# Designing an antibody Fv against a Novosphingobium toxin

The target is a toxin from Novosphingobium, possibly a single domain of it: MRVLEFSRAAVADLARIWRYSSANWGAQQADCYARELRYACRQLADGRKIGRMTIAQDGMFKLRSGAHMIYYRMTTKQVTVIRVLHAKQDVDRHL

The starting Fv, numbered sequentially along each chain: VH: QVQLQQSGPELVRPGVSVKISCKGSGYTFTDGSIHWVKQSHAESLEWIGVILPFSLRKNYNQKFKDKATMTVDISSSTAYLELARLTSEDSAIYYCARIGFEEAHNTYWGQGTLVTVSS VL: DIVMTQTPKFLLVSAGDKVTITCKASQSVSNAVTWYQQKPGQSPKLLIYYASTRKTGVPDRFTGSGYGTDFTFTISTVQAEDLAVYFCQQYYSNPFTFGGGTKVEIK

Predicted structure:
């Protein structure tokens, strides 16, 4: 199994998503959604899910989870989550 | 600075609808959520719901699901609350409030819109 | 719905007194509580969020504490301009219910 790591930007993205979700649907649903995002990231590391290669950057993959897109890089030993962005955001502005 | 300017007071008869506006300025309108709150008297606040201009998602208090409709017009940076089939129990001050995403709980309120339903 | 039971309903105090207001939630709301101040003729103003975090620019005399079901809001040395109705609100789950309010008057 690969080691799962998060970039500093991805950690900040997850915090923003939690604040957004908690303000709009409450802290209980925000916690549930945050767990679902983290679970999707673990599935990438465990090999249970595989994202698509992104056209925007060679060596970058993406996987949709809920309303968000998980951008990550993968080696034989490691999955590194680079960003977690809303699926409708401008990729060029955030990557 | 963030400002929310609400439409003026409404005096209406029972059975009609009213539409309240809330114009935002001093921030990017899609960078935040708009909440609506009913104040029936000084010590009675009720949360009506929230609308997200960025995604157009809505989340209503079930109590208001058949009474209230929230919409936005992004081009004019304006949120709307429509109240249907008004009764005297709908007489209240209605507030819009913006919660921003950049800083935790950057909350700003409109000045309120008085709705009076008279026979 | 989560009921927020706020006490007391009314306080008449002198300037410099300590004010303590409590809210009890009918079930756990974690730290998902805000405190609002509404001065006469004004809209509500957020003072405290996450149960205990002061919003930027809110004076140090306003504090909040609590977790789960029991929450406390305190004005350490009340001032004349603190005359208002104070509300708690939970934002743990829909609907985001308010407490019944506490009217604070200064003699």
């Amino acid at each position: 199994m690969r080691v799962l790591e998060f970039s500093r930007a991805a950690v900040a993205d997850l915090a923003r998503i939690w604040r957004y979700s908690s303000a709009n649907w409450g802290a209980q649903q925000a916690d549930c959604y945050a767990r679902e995002l983290r679970y999707a990231c673990r599935q990438l590391a465990d090999g249970r899910k595989i994202g698509r290669m992104t056209i925007a950057q060679d060596g970058m993959f993406k996987l949709r989870s809920g309303a968000h897109m998980i951008y990550y890089r993968m080696t034989t030993k490691q999955v590194t989550v680079i960003r977690v962005l809303h699926a409708k955001q401008d990729v060029d502005r955030h990557l | 600075q963030v400002q929310l300017q609400q439409s003026g007071p409404e005096l209406v008869r029972p059975g009609v609808s009213v539409k309240i506006s809330c114009k935002g300025s001093g921030y990017t309108f899609t960078d935040g959520s708009i909440h609506w709150v009913k104040q029936s008297h000084a010590e009675s606040l009720e949360w009506i719901g929230v609308i997200l201009p960025f995604s157009l998602r809505k989340n209503y208090n079930q109590k208001f699901k058949d009474k209230a409709t929230m919409t936005v017009d992004i081009s004019s940076s304006t949120a709307y609350l429509e109240l249907a089939r008004l009764t005297s129990e709908d007489s209240a001050i209605y507030y819009c409030a913006r919660i921003g995403f950049e800083e935790a709980h950057n909350t700003y309120w409109g000045q309120g819109t008085l709705v009076t339903v008279s026979s | 719905d989560i009921v927020m039971t706020q006490t007391p309903k009314f306080l008449l105090v002198s300037a410099g007194d300590k004010v303590t207001i409590t809210c009890k939630a009918s079930q756990s709301v974690s730290n998902a509580v805000t405190w609002y101040q509404q001065k006469p003729g004004q809209s509500p103003k957020l003072l405290i969020y996450y149960a205990s975090t002061r919003k930027t620019g809110v004076p140090d005399r306003f504090t909040g504490s609590g977790y789960g079901t029991d929450f406390t809001f305190t004005i350490s040395t009340v001032q004349a301009e603190d005359l208002a109705v104070y509300f708690c609100q939970q934002y743990y789950s829909n609907p985001f219910t308010f407490g019944g309010g506490t009217k604070v008057e200064i003699k």

Every structure and binding outcome here comes from computation, not measurement.

## VL F96->V

Is VL F96->V affinity-enhancing, affinity-reducing or neutral?

Prediction: Affinity-reducing. Valine replaces an aromatic ring in CDR-L3 with a small branched group. Neither design can be placed reliably on the target, so contacts cannot explain the drop. The starting design remains the reference, the best design so far.

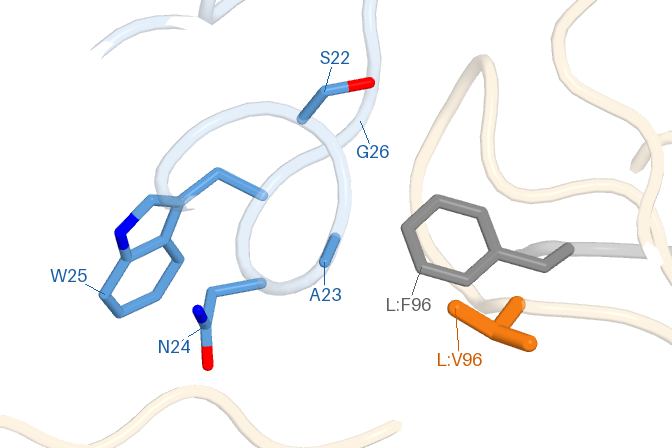
VL F96->V near target S22 to G26, with the old side chain gray, the new one orange and target residues blue. Each close-up shows one of several predicted models, with close polar atoms joined by dashes; the text goes by what most predictions agree on, which may be fewer bonds.

## VL A32->K and VL Y91->F

Could these two mutations weaken the interaction?

Prediction: Yes, they likely weaken it. CDR-L1 gains a positive charge and CDR-L3 loses a hydroxyl. The binding geometry stays uncertain, and neither mutation can be blamed individually.

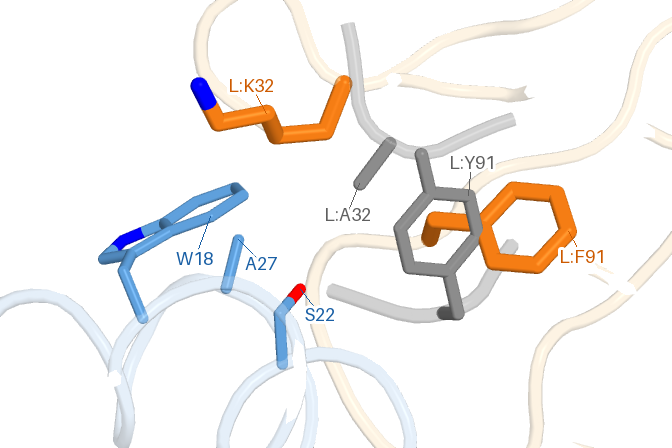
VL A32->K and VL Y91->F with target W18, S22 and A27.

## VL Y91->N

Does VL Y91->N leave binding increased, decreased or unchanged?

Prediction: Increased. A credible binding mode appears, with a backbone-to-backbone hydrogen bond between VL N91 and target A27. The smaller side chain may let the loop approach more closely. This variant becomes the reference.

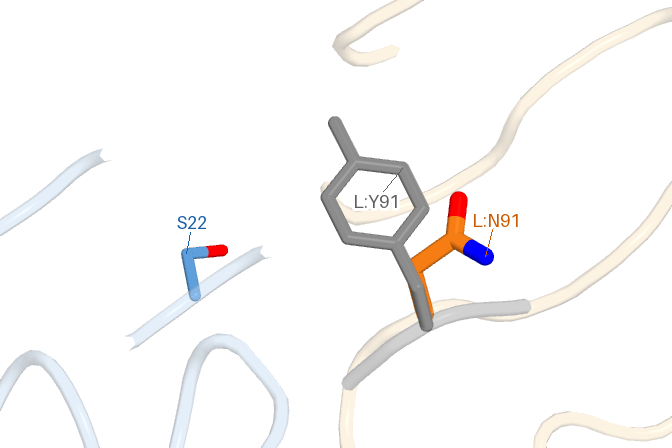
VL Y91->N beside target S22.

## VH S33->N and VL N91->D

Would you expect this pair to destabilise the complex?

Prediction: Yes, severely. In the reference, VH S33 has no lasting target contact, while VL N91 bonds to target A27. The variant has no dependable placement, perhaps because of added bulk at VH 33 or negative charge at VL 91.

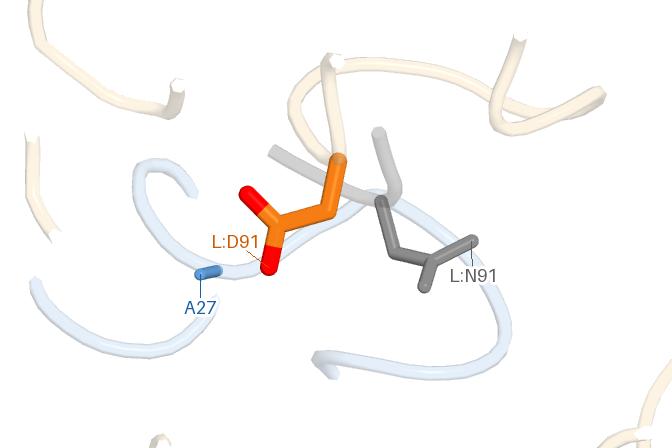
VL N91->D beside target A27.

## VH S33->I and VH N59->Y

Would you keep this variant or drop it?

Prediction: Drop it; binding suffers badly. VH N59 hydrogen-bonds to the backbone of target N24 and rests against target W25. With both side chains enlarged, the binding mode becomes uncertain, possibly through crowding at either site.

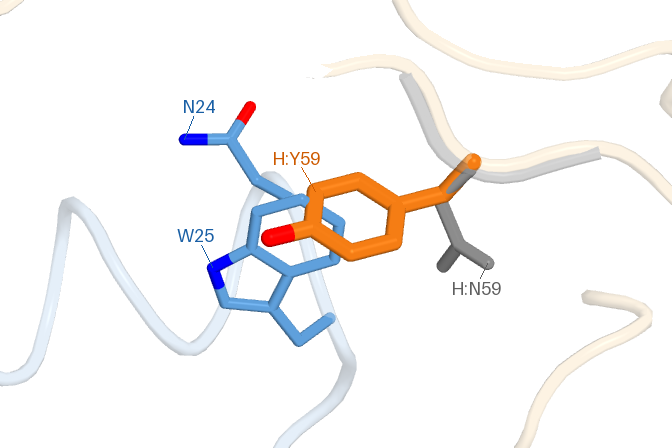
VH N59->Y overlaid on the reference complex, with target N24 and W25.

## VH S33->G, VL Y50->F and VL F96->N

Does this combination enhance affinity, reduce it or leave it alone?

Prediction: It greatly reduces affinity. In the reference, VL Y50 lies against target W18 and VL F96 against target W25 and G26. The variant cannot be positioned reliably. Losing the VL F96 ring is a plausible cause, though the other mutations may contribute.

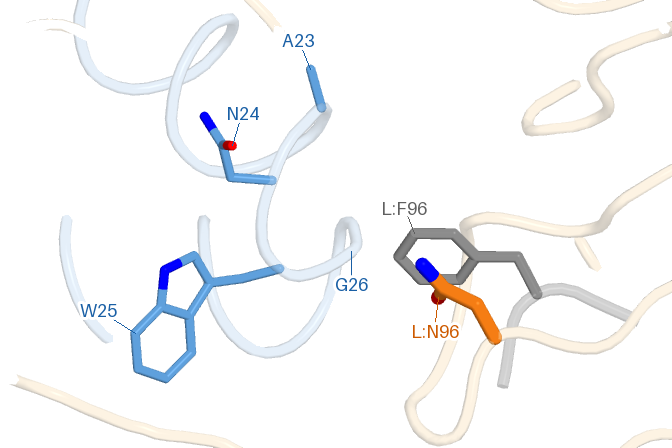
VL F96->N with target A23 to G26.

## VH F54->L and VH S55->D

Could these neighbouring CDR-H2 mutations weaken the interaction?

Prediction: Unlikely; they should strengthen it greatly. VH F54 makes no consistent contact, and VH S55 only grazes target Y20. Their replacements reach a new patch: VH L54 nestles against target H86 and K88, while VH D55 touches and hydrogen-bonds to that histidine, a natural partner for a carboxylate.

Elsewhere, VH S33 gains packing and a backbone hydrogen bond with target Y20, and VH H35 bonds to target N24, although VH F101 loses its backbone bond to target R19. Both mutations enter the reference and share the credit.

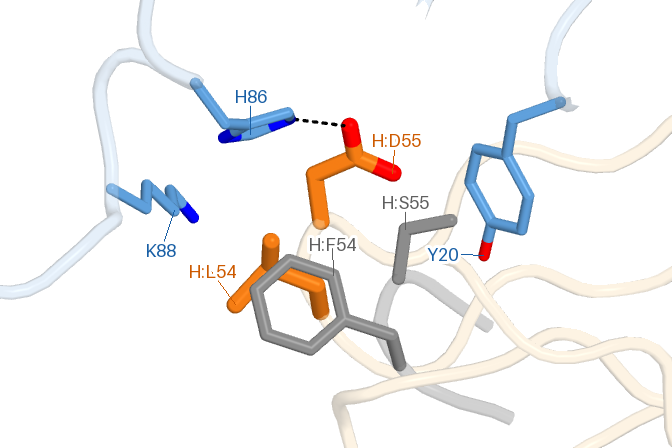
VH F54->L and VH S55->D with target Y20, H86 and K88.

## VH L52->T and VL F96->W

Is binding increased, decreased or unchanged by this pair?

Prediction: Sharply decreased. VH L52 contacts target Y20 and N24, and VL F96 covers target N24 to G26. The variant lacks a trustworthy binding geometry. Threonine may offer too little nonpolar surface, or tryptophan may be too large.

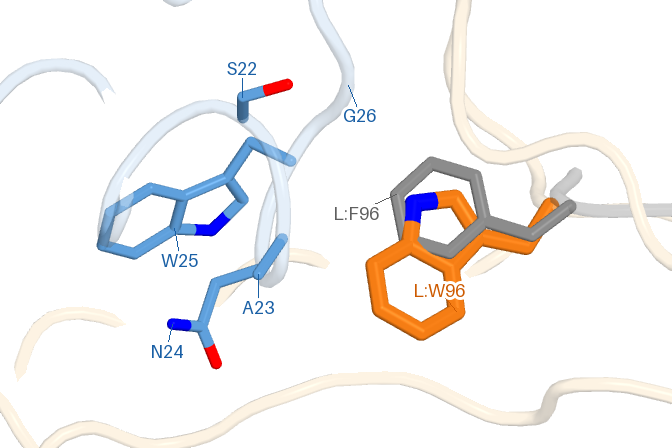
VL F96->W with target S22 to G26.

## VH K58->G and VH G100->S

Would you expect these mutations to make the complex less stable?

Prediction: Yes, much less stable. VH 58 has no persistent contact before or after, and VH 100 loses only a faint touch on target Y20. However, VH S33 loses its hold on target Y20 and N24, despite contacts gained elsewhere. Adding and removing glycines may reshape the loops.

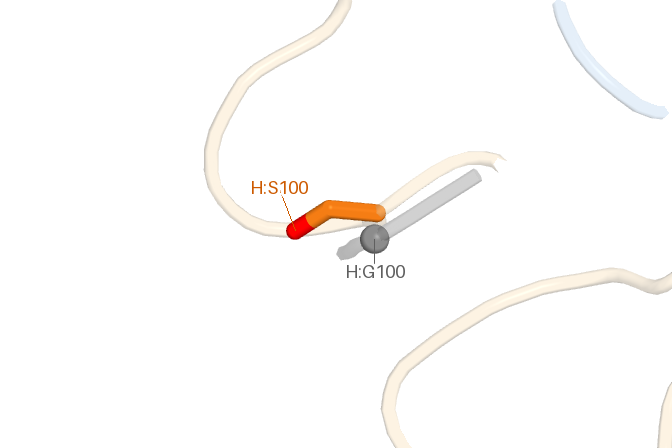
VH G100->S, with the reference overlaid on the variant's pose.

## VH R57->T and VL Y92->N

Is this variant one to keep or to drop?

Prediction: Drop it; binding suffers. VH R57 leans on target W25, which threonine hardly reaches. VL N92 retains the backbone bonds to target A27 and Q28 but loses the tyrosine's packing against the latter. Reduced packing at either site could explain the decline.

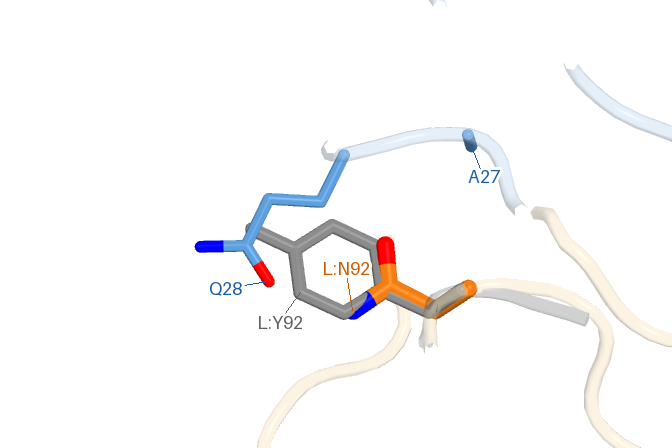
VL Y92->N with target A27 and Q28.

## VH R57->K and VL K55->Q

Would you class this variant as affinity-enhancing, affinity-reducing or neutral?

Prediction: Affinity-enhancing. VH K57 lies against target W25 as the arginine does, and VL 55 makes no stable contact in either form. The contacts do not explain the gain. Both mutations join the reference.

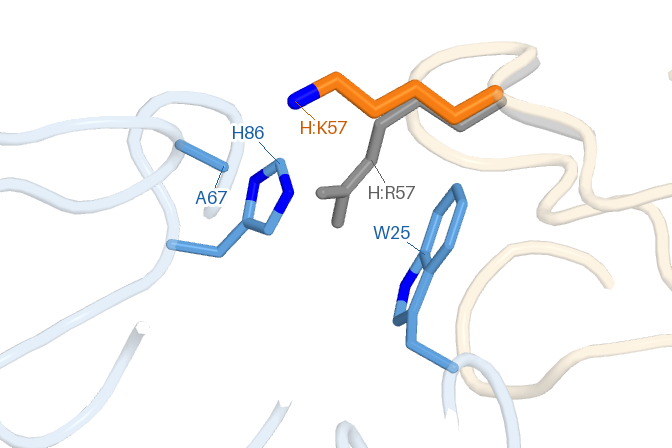
VH R57->K with target W25, A67 and H86.

## VH L54->H

Could VH L54->H weaken the interaction?

Prediction: Yes, it likely weakens it a great deal. Histidine gives up the leucine's packing against target H86 and K88. Some new contacts form, but VH S33 releases target Y20 and VH H35 loses its bond to target N24. Since phenylalanine also misses this patch in the earlier reference, leucine's aliphatic shape may matter.

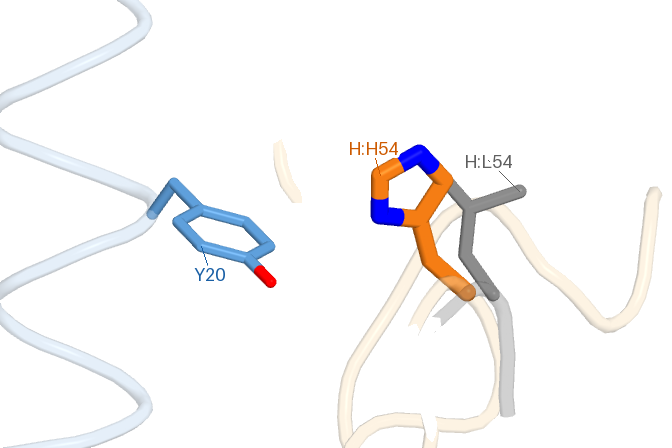
VH L54->H near target Y20, with the reference overlaid on the variant's pose.

## VH K58->S and VL N91->S

Do these two serines increase binding, decrease it or leave it unchanged?

Prediction: They decrease it. VL S91 keeps the backbone bond to target A27 but loses the asparagine's hydrogen bonding to target S22, perhaps because serine is too short. VH 58 also loses a glancing contact with target W25, so the cause is not isolated.

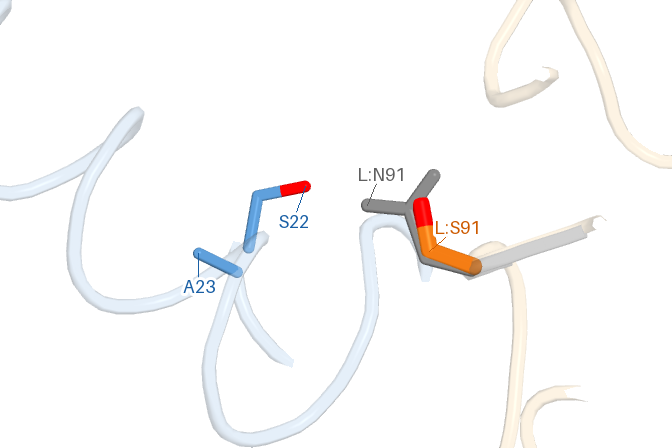
VL N91->S with target S22 and A23.

## VH N59->D, VL S93->N and VL F96->D

Would you expect this trio to destabilise the complex?

Prediction: Yes, markedly. VH N59 and VL F96 both engage target N24 and W25, while VL S93 only brushes target Q28. The variant has no reliable binding mode. Burying carboxylates against this uncharged patch would probably be costly.

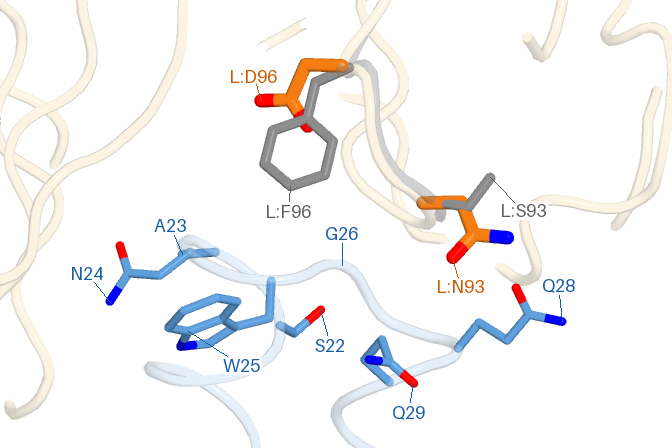
VL F96->D and VL S93->N overlaid on the reference complex, with target S22 to G26, Q28 and Q29.

## VH K58->T, VH I99->V and VH T107->I

Would you keep these mutations or drop them?

Prediction: Keep them; binding improves. VH I99 touches target A23, whereas the smaller valine meets target Y20, which VH A104 now leaves. VH D55 adds packing against target K88. VH 58 still only skims target W25, and VH 107 remains without a regular contact. Repacking may help, but no single mutation can take the credit. This variant becomes the reference.

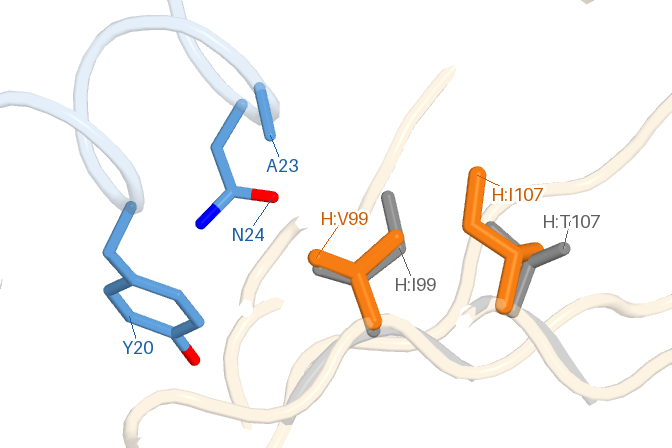
VH I99->V and VH T107->I with target Y20, A23 and N24.

## VH L52->E and VH A104->L

Is this pair affinity-enhancing, affinity-reducing or neutral?

Prediction: Strongly affinity-reducing. VH 52 trades packing against target N24 for a hydrogen bond to target W25. VH 104 still contacts target R19, but VH V99 loses target Y20. The new bond may not repay the lost packing, or the larger VH L104 may disturb CDR-H3.

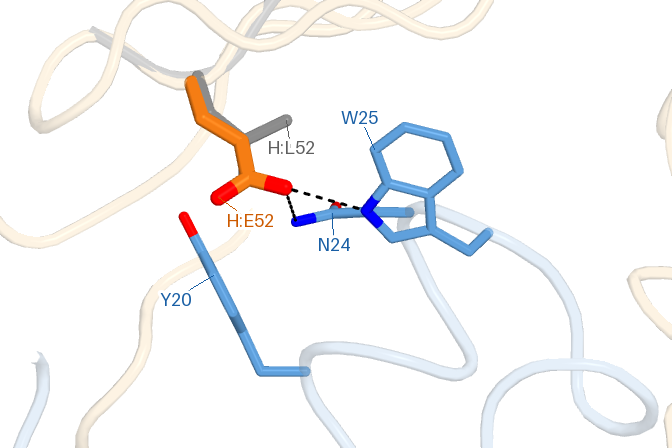
VH L52->E with target Y20, N24 and W25.

## What this target wants from a binder

The best design carries VH F54->L, S55->D, R57->K, K58->T, I99->V and T107->I, with VL K55->Q and Y91->N. It is predicted to bind far better than the start.

Its sequence: VH: QVQLQQSGPELVRPGVSVKISCKGSGYTFTDGSIHWVKQSHAESLEWIGVILPLDLKTNYNQKFKDKATMTVDISSSTAYLELARLTSEDSAIYYCARVGFEEAHNIYWGQGTLVTVSS VL: DIVMTQTPKFLLVSAGDKVTITCKASQSVSNAVTWYQQKPGQSPKLLIYYASTRQTGVPDRFTGSGYGTDFTFTISTVQAEDLAVYFCQQNYSNPFTFGGGTKVEIK

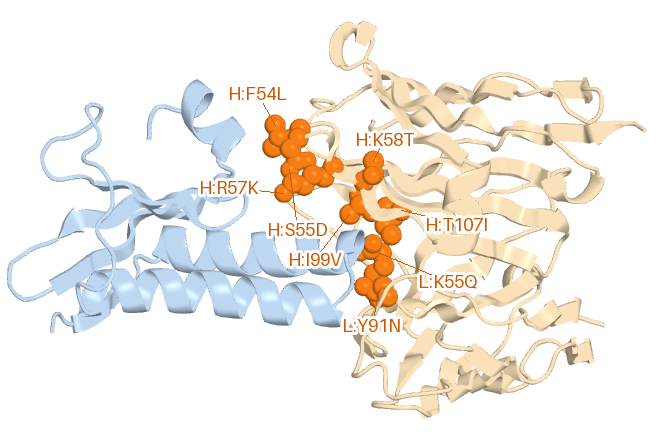
The final complex, with the target pale blue, the binder pale orange and side chains that differ from the start as orange spheres.

The predictions favour a close fit around target Y20 to Q28. Small VH S33, together with VH H35 and N59, hydrogen-bonds to target N24. Nonpolar VH V50, VH L52 and VL F96 surround that residue, and a long side chain at VH 57 reaches target W25. Asparagine is preferred at VL 91, bonding to target S22 and A27, while aromatic VL Y92 lies against target Q28.

They also favour leucine and aspartate at VH 54 and 55, facing target H86 and K88. In the modelled complex, VH V99 and F101 contact target Y20, VH E102 forms a salt bridge with target R16, and VL Y50 meets target W18, though their separate contributions are untested.

Predicted binding falls with histidine at VH 54 and in every variant replacing VL F96. Variants altering VH S33, L52, N59 or G100 also fare poorly, but always carry other mutations, so those warnings are less certain.